# A helical minibinder against a GrpB family protein

The target's very first residue, a methionine, is part of the binding site: its backbone hydrogen-bonds to the end of the binder's first helix, with two target arginines alongside. The target is a GrpB family protein from the Terrabacteria group, and the binder has 71 residues, forming three helices and a tail. Nothing here has been assayed; all structures and effects on binding are computed.

Target sequence: MAIEPYSERWARDFARLARRLRSVLGEHALRIDHIGSTAVPGLAAKDRIDVQVAVADLADANPLGGAGFVELGPVEDHRPPGSDTGSDDWQKRFFQTDEGERRGNVHVRVEGRANHRYALLFRDYLREHSAAAAAYAELKRRLAAELRDVRRYAEVKDPACDLIMVAAEEWAAATAWRPGPSDG

Starting binder: SLMERAKKLARLARRFIEDNPEDEKNIAIAEALIAEYERMDASGSASDEEQERMIALMKKFGYAVASSSDF

Backbone model:
């Protein structure tokens, strides 16, 4: 998929997907948040909505398979260098919307784990730091032009996200950052 | 069931090929998954060996396309 200019429709597409996820999961979805590049106004991205669902336990995602979401995996999140080996902090369940539907990725993570925090802080940092968002968009365009293999693209992009997160964690400490209310 | 999951992943594999026409390595994985599903579906049954091959292809496709980063 090509990197496209930011589209105002991405927020509406998220909202529709979030309502569907809430309808299926009810109170088991502790949070439903718009994440990834499509959640950052002005940031160019692949035209696929990324959603994070926070749960108390990954088994709480079980109803999604019966509701038309397609689970892929097992998979886990990228573990930043220096992360505790063997930690559960990077476990997730991953679903996509079915063929013929609006393209969406659903990341189910346990509330309060490092991967849950990572996604929210990354998004909030870029929302507040347009120069960093612009630099990241340029990097993504160049990676996509050189790396046709979607897995290699993601693997080379991961360290760039980790570098951004170094600054984001400093910003979080300086501002006493906490996640805002759930988006969905 | 394995066959229901394989059917769903075959649909996603077709979409993957449409979305990523220049990703030769992962297209080959997607095509192998589709072909194995179609063979099993046409026969109406699957040996233990066929089931293991399908499971391995689904894991390989999932690893290839699942984002380790959603950014």
């Amino acid at each position: 998929m090509a990197i496209e200019p930011y589209s105002e429709r991405w927020a509406r597409d998220f909202a529709r997907l979030a309502r569907r996820l809430r309808s299926v999961l009810g109170e088991h979805a502790l949070r439903i948040d718009h994440i990834g590049s499509t959640a950052v106004p002005g940031l160019a991205a692949k035209d696929r909505i990324d959603v994070q669902v926070a749960v108390a336990d990954l088994a709480d995602a079980n109803p999604l398979g019966g509701a038309g979401f397609v689970e892929l995996g097992p998979v886990e999140d990228h573990r930043p260098p220096g992360s505790d080996t063997g930690s559960d902090d990077w476990q997730k369940r991953f679903f996509q919307t079915d063929e013929g539907e609006r393209r969406g990725n659903v990341h189910v993570r346990v509330e309060g784990r490092a991967n849950h925090r990572y996604a929210l802080l990354f998004r909030d940092y870029l929302r507040e730091h347009s120069a960093a968002a612009a630099a990241y968009a340029e990097l993504k365009r160049r990676l996509a032009a050189e790396l046709r293999d979607v897995r290699r693209y993601a693997e080379v992009k991961d360290p760039a996200c980790d570098l951004i997160m170094v600054a984001a964690e400093e910003w979080a400490a300086a501002t006493a950052w906490r996640p805002g209310p759930s988006d969905g | 069931s394995l066959m229901e999951r394989a059917k769903k992943l075959a649909r996603l594999a077709r979409r993957f090929i449409e979305d990523n026409p220049e990703d030769e390595k992962n297209i080959a994985i997607a095509e192998a998954l589709i072909a194995e599903y179609e063979r099993m579906d046409a026969s109406g049954s699957a040996s233990d060996e066929e089931q293991e091959r399908m499971i391995a292809l689904m894991k390989k496709f999932g690893y290839a396309v699942a984002s380790s980063s959603d950014f």

Each candidate makes replacements in the parent, the best binder so far.

## The first two helices and the tail

With R11D+N26Q, predicted binding is greatly reduced. In helix 1, binder R11 forms a salt bridge with target D98, which aspartate cannot do, and the new acid sits against target E99. In helix 2, glutamine trades a hydrogen bond to target D149 for packing on V150. Either loss could matter, and a new bridge from binder K8 to target D98 apparently cannot compensate.

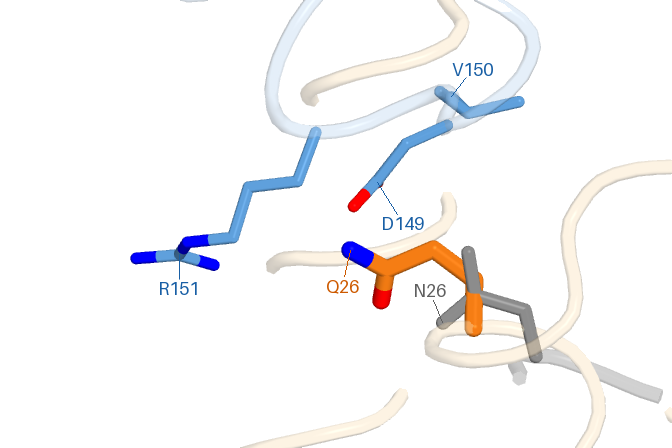
N26Q beside target D149, V150 and R151, with the old side chain gray, the new one orange and target residues blue. Each close-up shows one of several predicted models, with close polar atoms joined by dashes; the text follows the consensus of the predictions, so the two can differ.

L12F+D70N ranks far worse. The phenylalanine keeps leucine's contacts with target V70, Q96 and D98 and adds E99, though its bulk may sit poorly there. In the tail, asparagine turns a salt bridge with target R109 into a hydrogen bond and leaves I35, D50 and H107. The two effects cannot be separated.

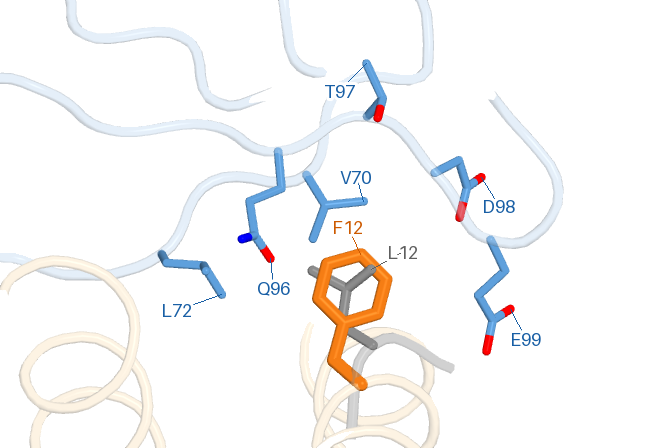
L12F among target V70, Q96, D98 and E99.

The predicted effect of D19Y+A66V+S68E is negative. Binder D19, at the end of helix 1, bridges target R48 and R103; tyrosine keeps the backbone bond to target M1 but loses both charge pairs. Position 66 loses its backbone bond to target R151, while the new glutamate leaves target R151 and D158 to pair with R48. Removing the acid between two arginines is one plausible cost.

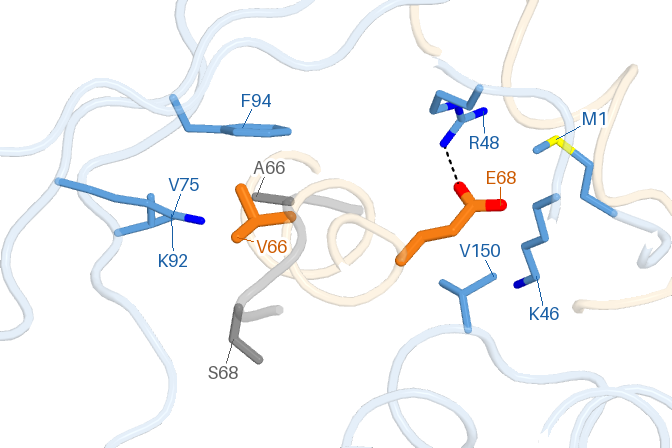
S68E and A66V near target R48, V75, F94 and V150, with the old binder laid onto the new pose.

For L12V+A66H+D70S, predicted binding is improved, and this candidate becomes the parent. Valine retains only the contact with target V70. Histidine lies against target V75 and F94, as alanine does, and also reaches K92 with a hydrogen bond. Serine gives up the bridge to target R109 and just grazes K157. The histidine is an attractive explanation, but its share is not isolated.

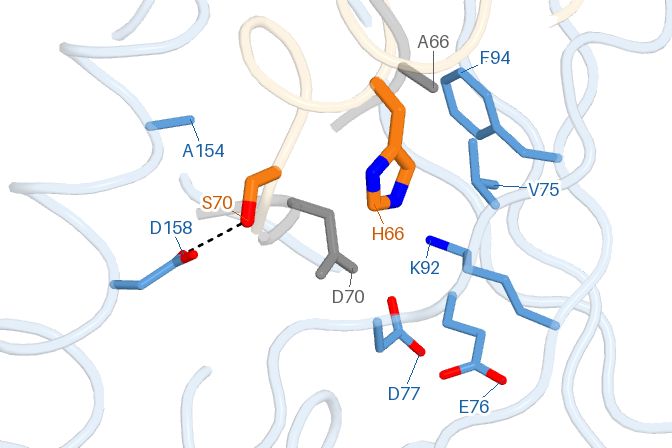
D70S and A66H with target V75, K92, F94 and D158.

## Around the first loop and the terminal residue

Computed binding drops steeply with D19W+E22A+F71Q. Tryptophan rests on target R103 but loses both salt bridges and the backbone bond to M1. Alanine abandons target R148. The binder's terminal F71, which touches target G36 in this parent, becomes a glutamine whose backbone bonds to target Y136. The lost charge pairs seem the likeliest cause.

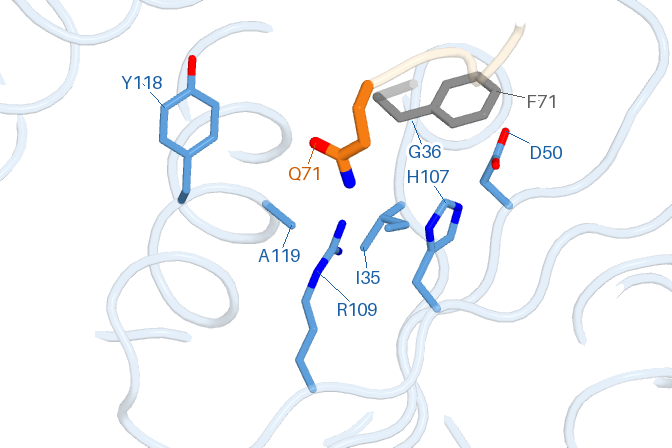
F71Q near target G36, H107, R109 and Y118.

E22D+F71V leaves predicted binding essentially unchanged, so the parent stays. The shorter acid still touches target R148, without a salt bridge, and valine moves from target G36 to F122 and Y136. Unless the effects cancel, neither that bridge nor the terminal aromatic ring is essential.

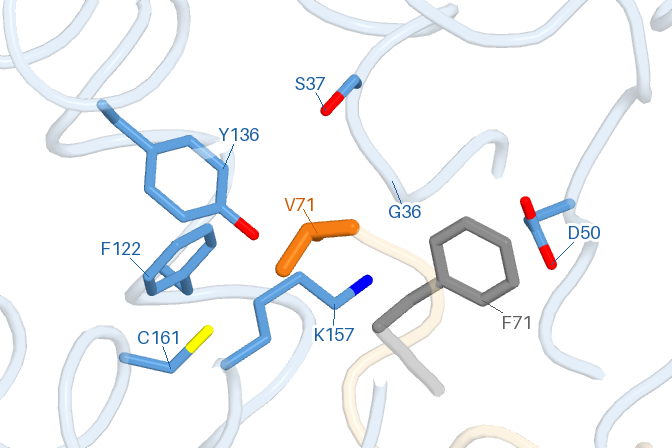
F71V with target G36, F122 and Y136.

D23A+N26L is far inferior by the score. In the first loop, binder D23 lies along target R148 and D149 and hydrogen-bonds to the V150 backbone, while binder N26 bonds to target D149. Neither nonpolar replacement can make these bonds. The pose shifts, and binder F16 and E22 lose their contacts too, suggesting that the polar pair helps position this part of the binder.

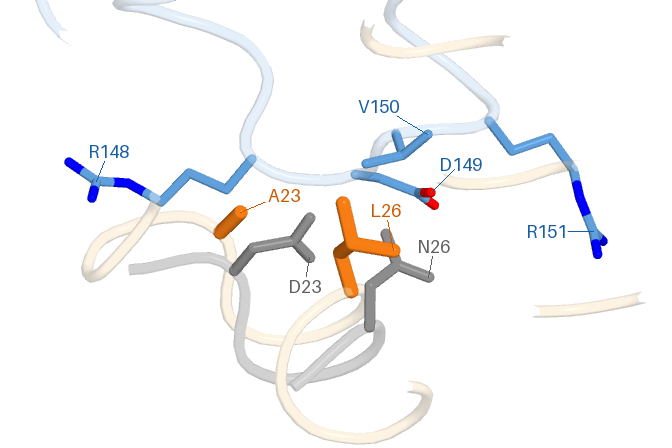
D23A and N26L along target R148 to R151.

D19N+Y63P ranks much worse. Asparagine is nearly aspartate's shape, yet it keeps only a faint contact with target R103, which hints that charge matters at 19. Proline removes the tyrosine's packing on target R151 and its hydrogen bond to E155, touching V75 instead. It may also distort helix 3, so the blame remains uncertain.

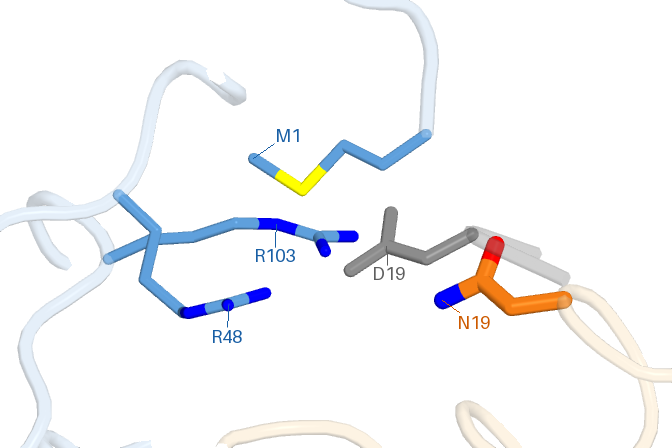
D19N beside target M1, R48 and R103.

The predicted effect of D19F+E22D is strongly negative. Phenylalanine covers target M1 and R103 but makes neither the salt bridges nor the backbone bond, and position 22 again loses its bridge to target R148. Because E22D is tolerated alongside F71V, the evidence points mainly to the loss of binder D19.

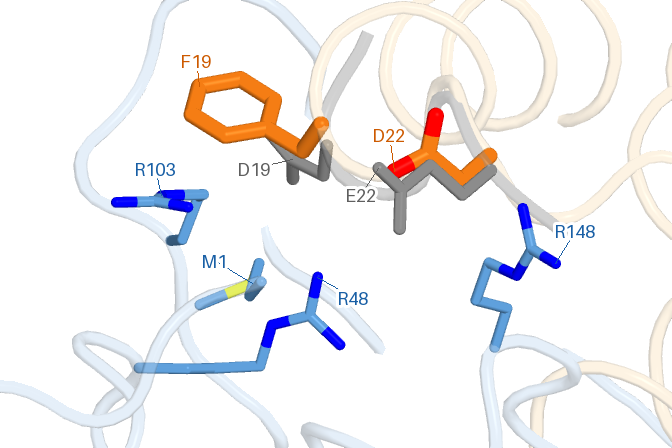
D19F and E22D with target M1, R48, R103 and R148.

## The faces of helices 1 and 3

K59R+Y63R+S68D ranks level with the parent and is not kept. Arginine at 59 rests on target P74 just as lysine does. Arginine at 63 loses target R151 and E155, while the tail's new aspartate, at a position with no stable contact in the parent, pairs with target K46 and R48. Gain and loss may cancel, or both may be small.

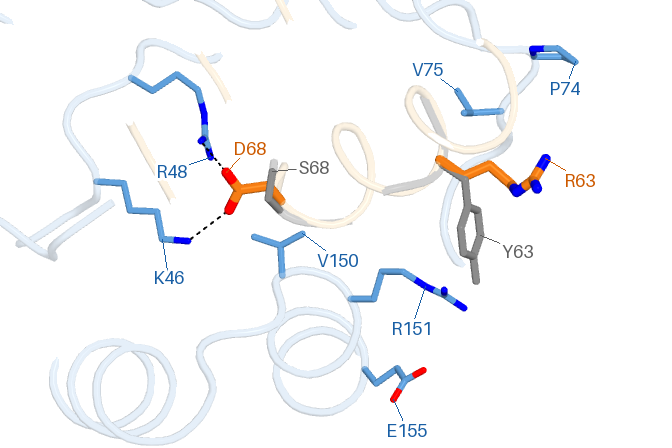
S68D and Y63R with target K46, R48, R151 and E155.

With V12L+Y63E, computed binding holds about steady, and the parent is retained. Leucine reaches beyond target V70 to L72 and D98, and glutamate replaces the tyrosine's contacts with a salt bridge to target R151. Position 12 seems to accept either aliphatic side chain, which argues against L12V alone explaining the earlier improvement.

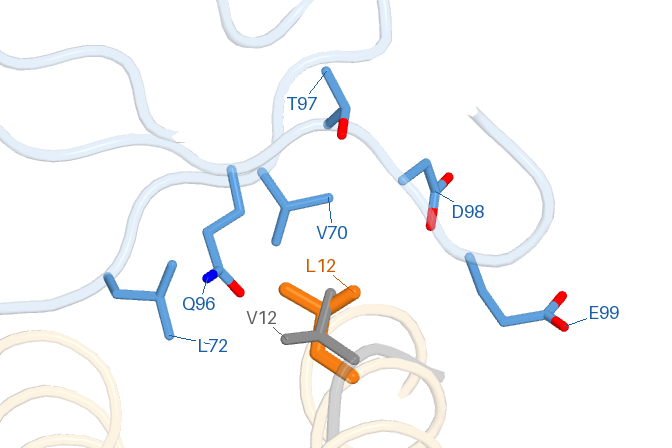
V12L against target V70, L72 and D98.

R15G+E18S+N20D sharply reduces predicted binding. Binder R15 hydrogen-bonds to target Q96 and the backbones of T97 and D98; glycine loses all of this and is also a poor helix former. Serine removes an acid from beside target E99, and the new aspartate swaps a bond to the target M1 backbone for a bridge to R48. Both look electrostatically reasonable, making R15G the main suspect.

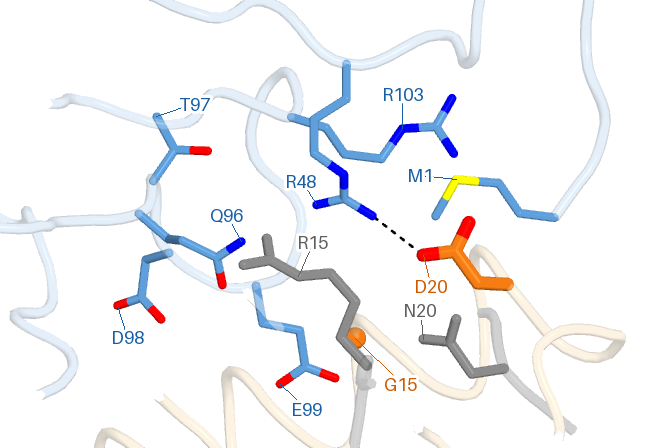
R15G and N20D with target M1, R48, Q96, T97 and D98.

K59H+Y63D has no appreciable predicted effect and is not carried forward. Histidine preserves the contact with target P74, whereas aspartate only brushes target V75 and R151 and loses the bond to E155. The binder's Y63 contacts thus appear dispensable, so any harm from proline there would more likely come from its backbone geometry.

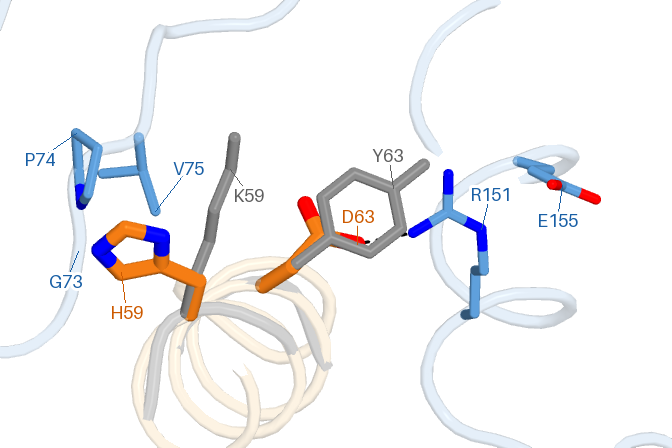
Y63D and K59H near target P74, V75, R151 and E155.

## The end of helix 3 and the loops

Computed binding goes up with G62S+F71N, which becomes the parent. Where glycine scarcely meets the target, serine sits against target L72 and G73 and hydrogen-bonds to the G73 backbone. The terminal asparagine leaves target G36 to bond with the K46 backbone, and its own backbone bonds to target K140. Binder S70 also gains target G36 and S37. These new polar contacts plausibly help, though neither replacement is tested alone.

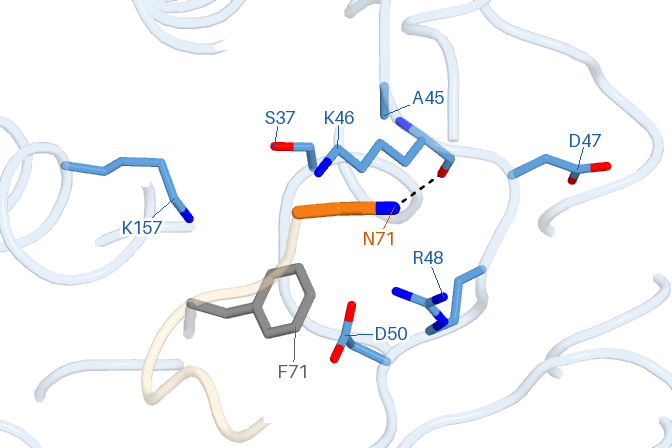
F71N near target S37, K46 and R48, with the old binder laid onto the new pose.

S62N+H66R ranks far below this parent. Asparagine keeps the bond to the target G73 backbone. Arginine loses the histidine's contacts with target K92 and F94, and although it pairs with target E155, it comes close to the positive R151. The larger disruption is at 66, making it the likelier cause, though binder R15 also loses its bond to target Q96.

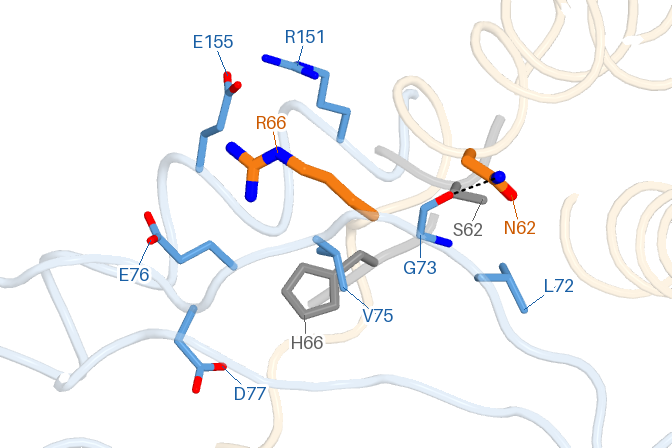
H66R and S62N with target G73, V75, R151 and E155.

Predicted binding is about the same with N20Y+S67A+S69A, and the parent stands. Tyrosine exchanges a hydrogen bond to the target M1 backbone for packing on M1 and V150. Two loosely engaged serines become alanines, the first against target V150 and R151, the second against F94 and N105. The added packing brings no evident net benefit.

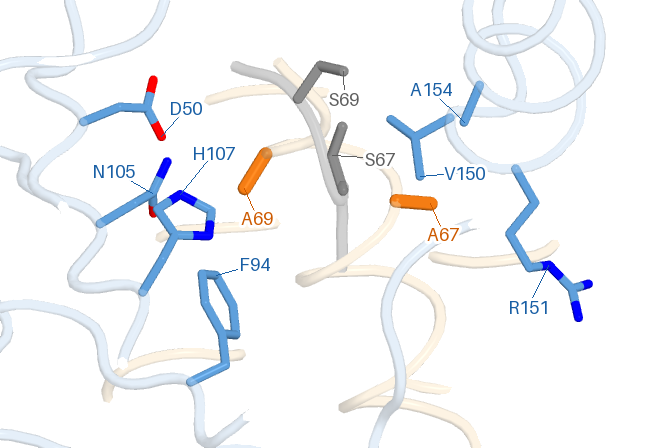
S69A and S67A near target F94, N105, V150 and R151, with the old binder laid onto the new pose.

## The whole interface

The best design carries L12V+G62S+A66H+D70S+F71N. It ranks better than the start, and its interface is predicted with confidence.

Final binder: SLMERAKKLARVARRFIEDNPEDEKNIAIAEALIAEYERMDASGSASDEEQERMIALMKKFSYAVHSSSSN

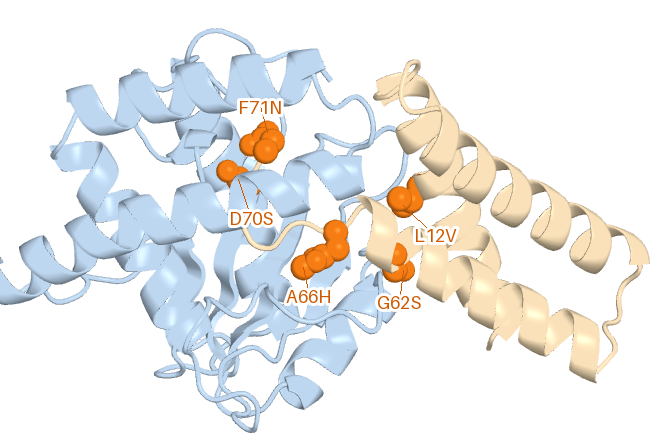
The final complex, with the target pale blue, the binder pale orange and side chains that differ from the start as orange spheres.

Every candidate combines replacements, so preferences at single positions are inferences. The predictions most consistently favor aspartate at binder position 19, between target R48 and R103 and backbone-bonded to M1. They also favor arginine at 15, bonding to target Q96 through D98, and keeping binder R11 opposite target D98. Binder D23 and N26 supply the short polar side chains that suit the target loop from R148 to V150.

Toward the binder's C terminus, the favored combination is serine at 62 against target G73, histidine at 66 against target V75, K92 and F94, and small, neutral polar residues at 70 and 71. There is more latitude elsewhere in the binder: valine or leucine at 12, either acid at 22, lysine, arginine or histidine at 59, and tyrosine or a charged residue at 63.

The predictions discourage aromatic or neutral residues at 19, glycine at 15, an acid at 11 and nonpolar residues at 23 and 26. Phenylalanine at 12, proline at 63 and arginine at 66 are also suspect. Overall, they favor matched charges and hydrogen bonds to the target's exposed backbone over extra hydrophobic bulk.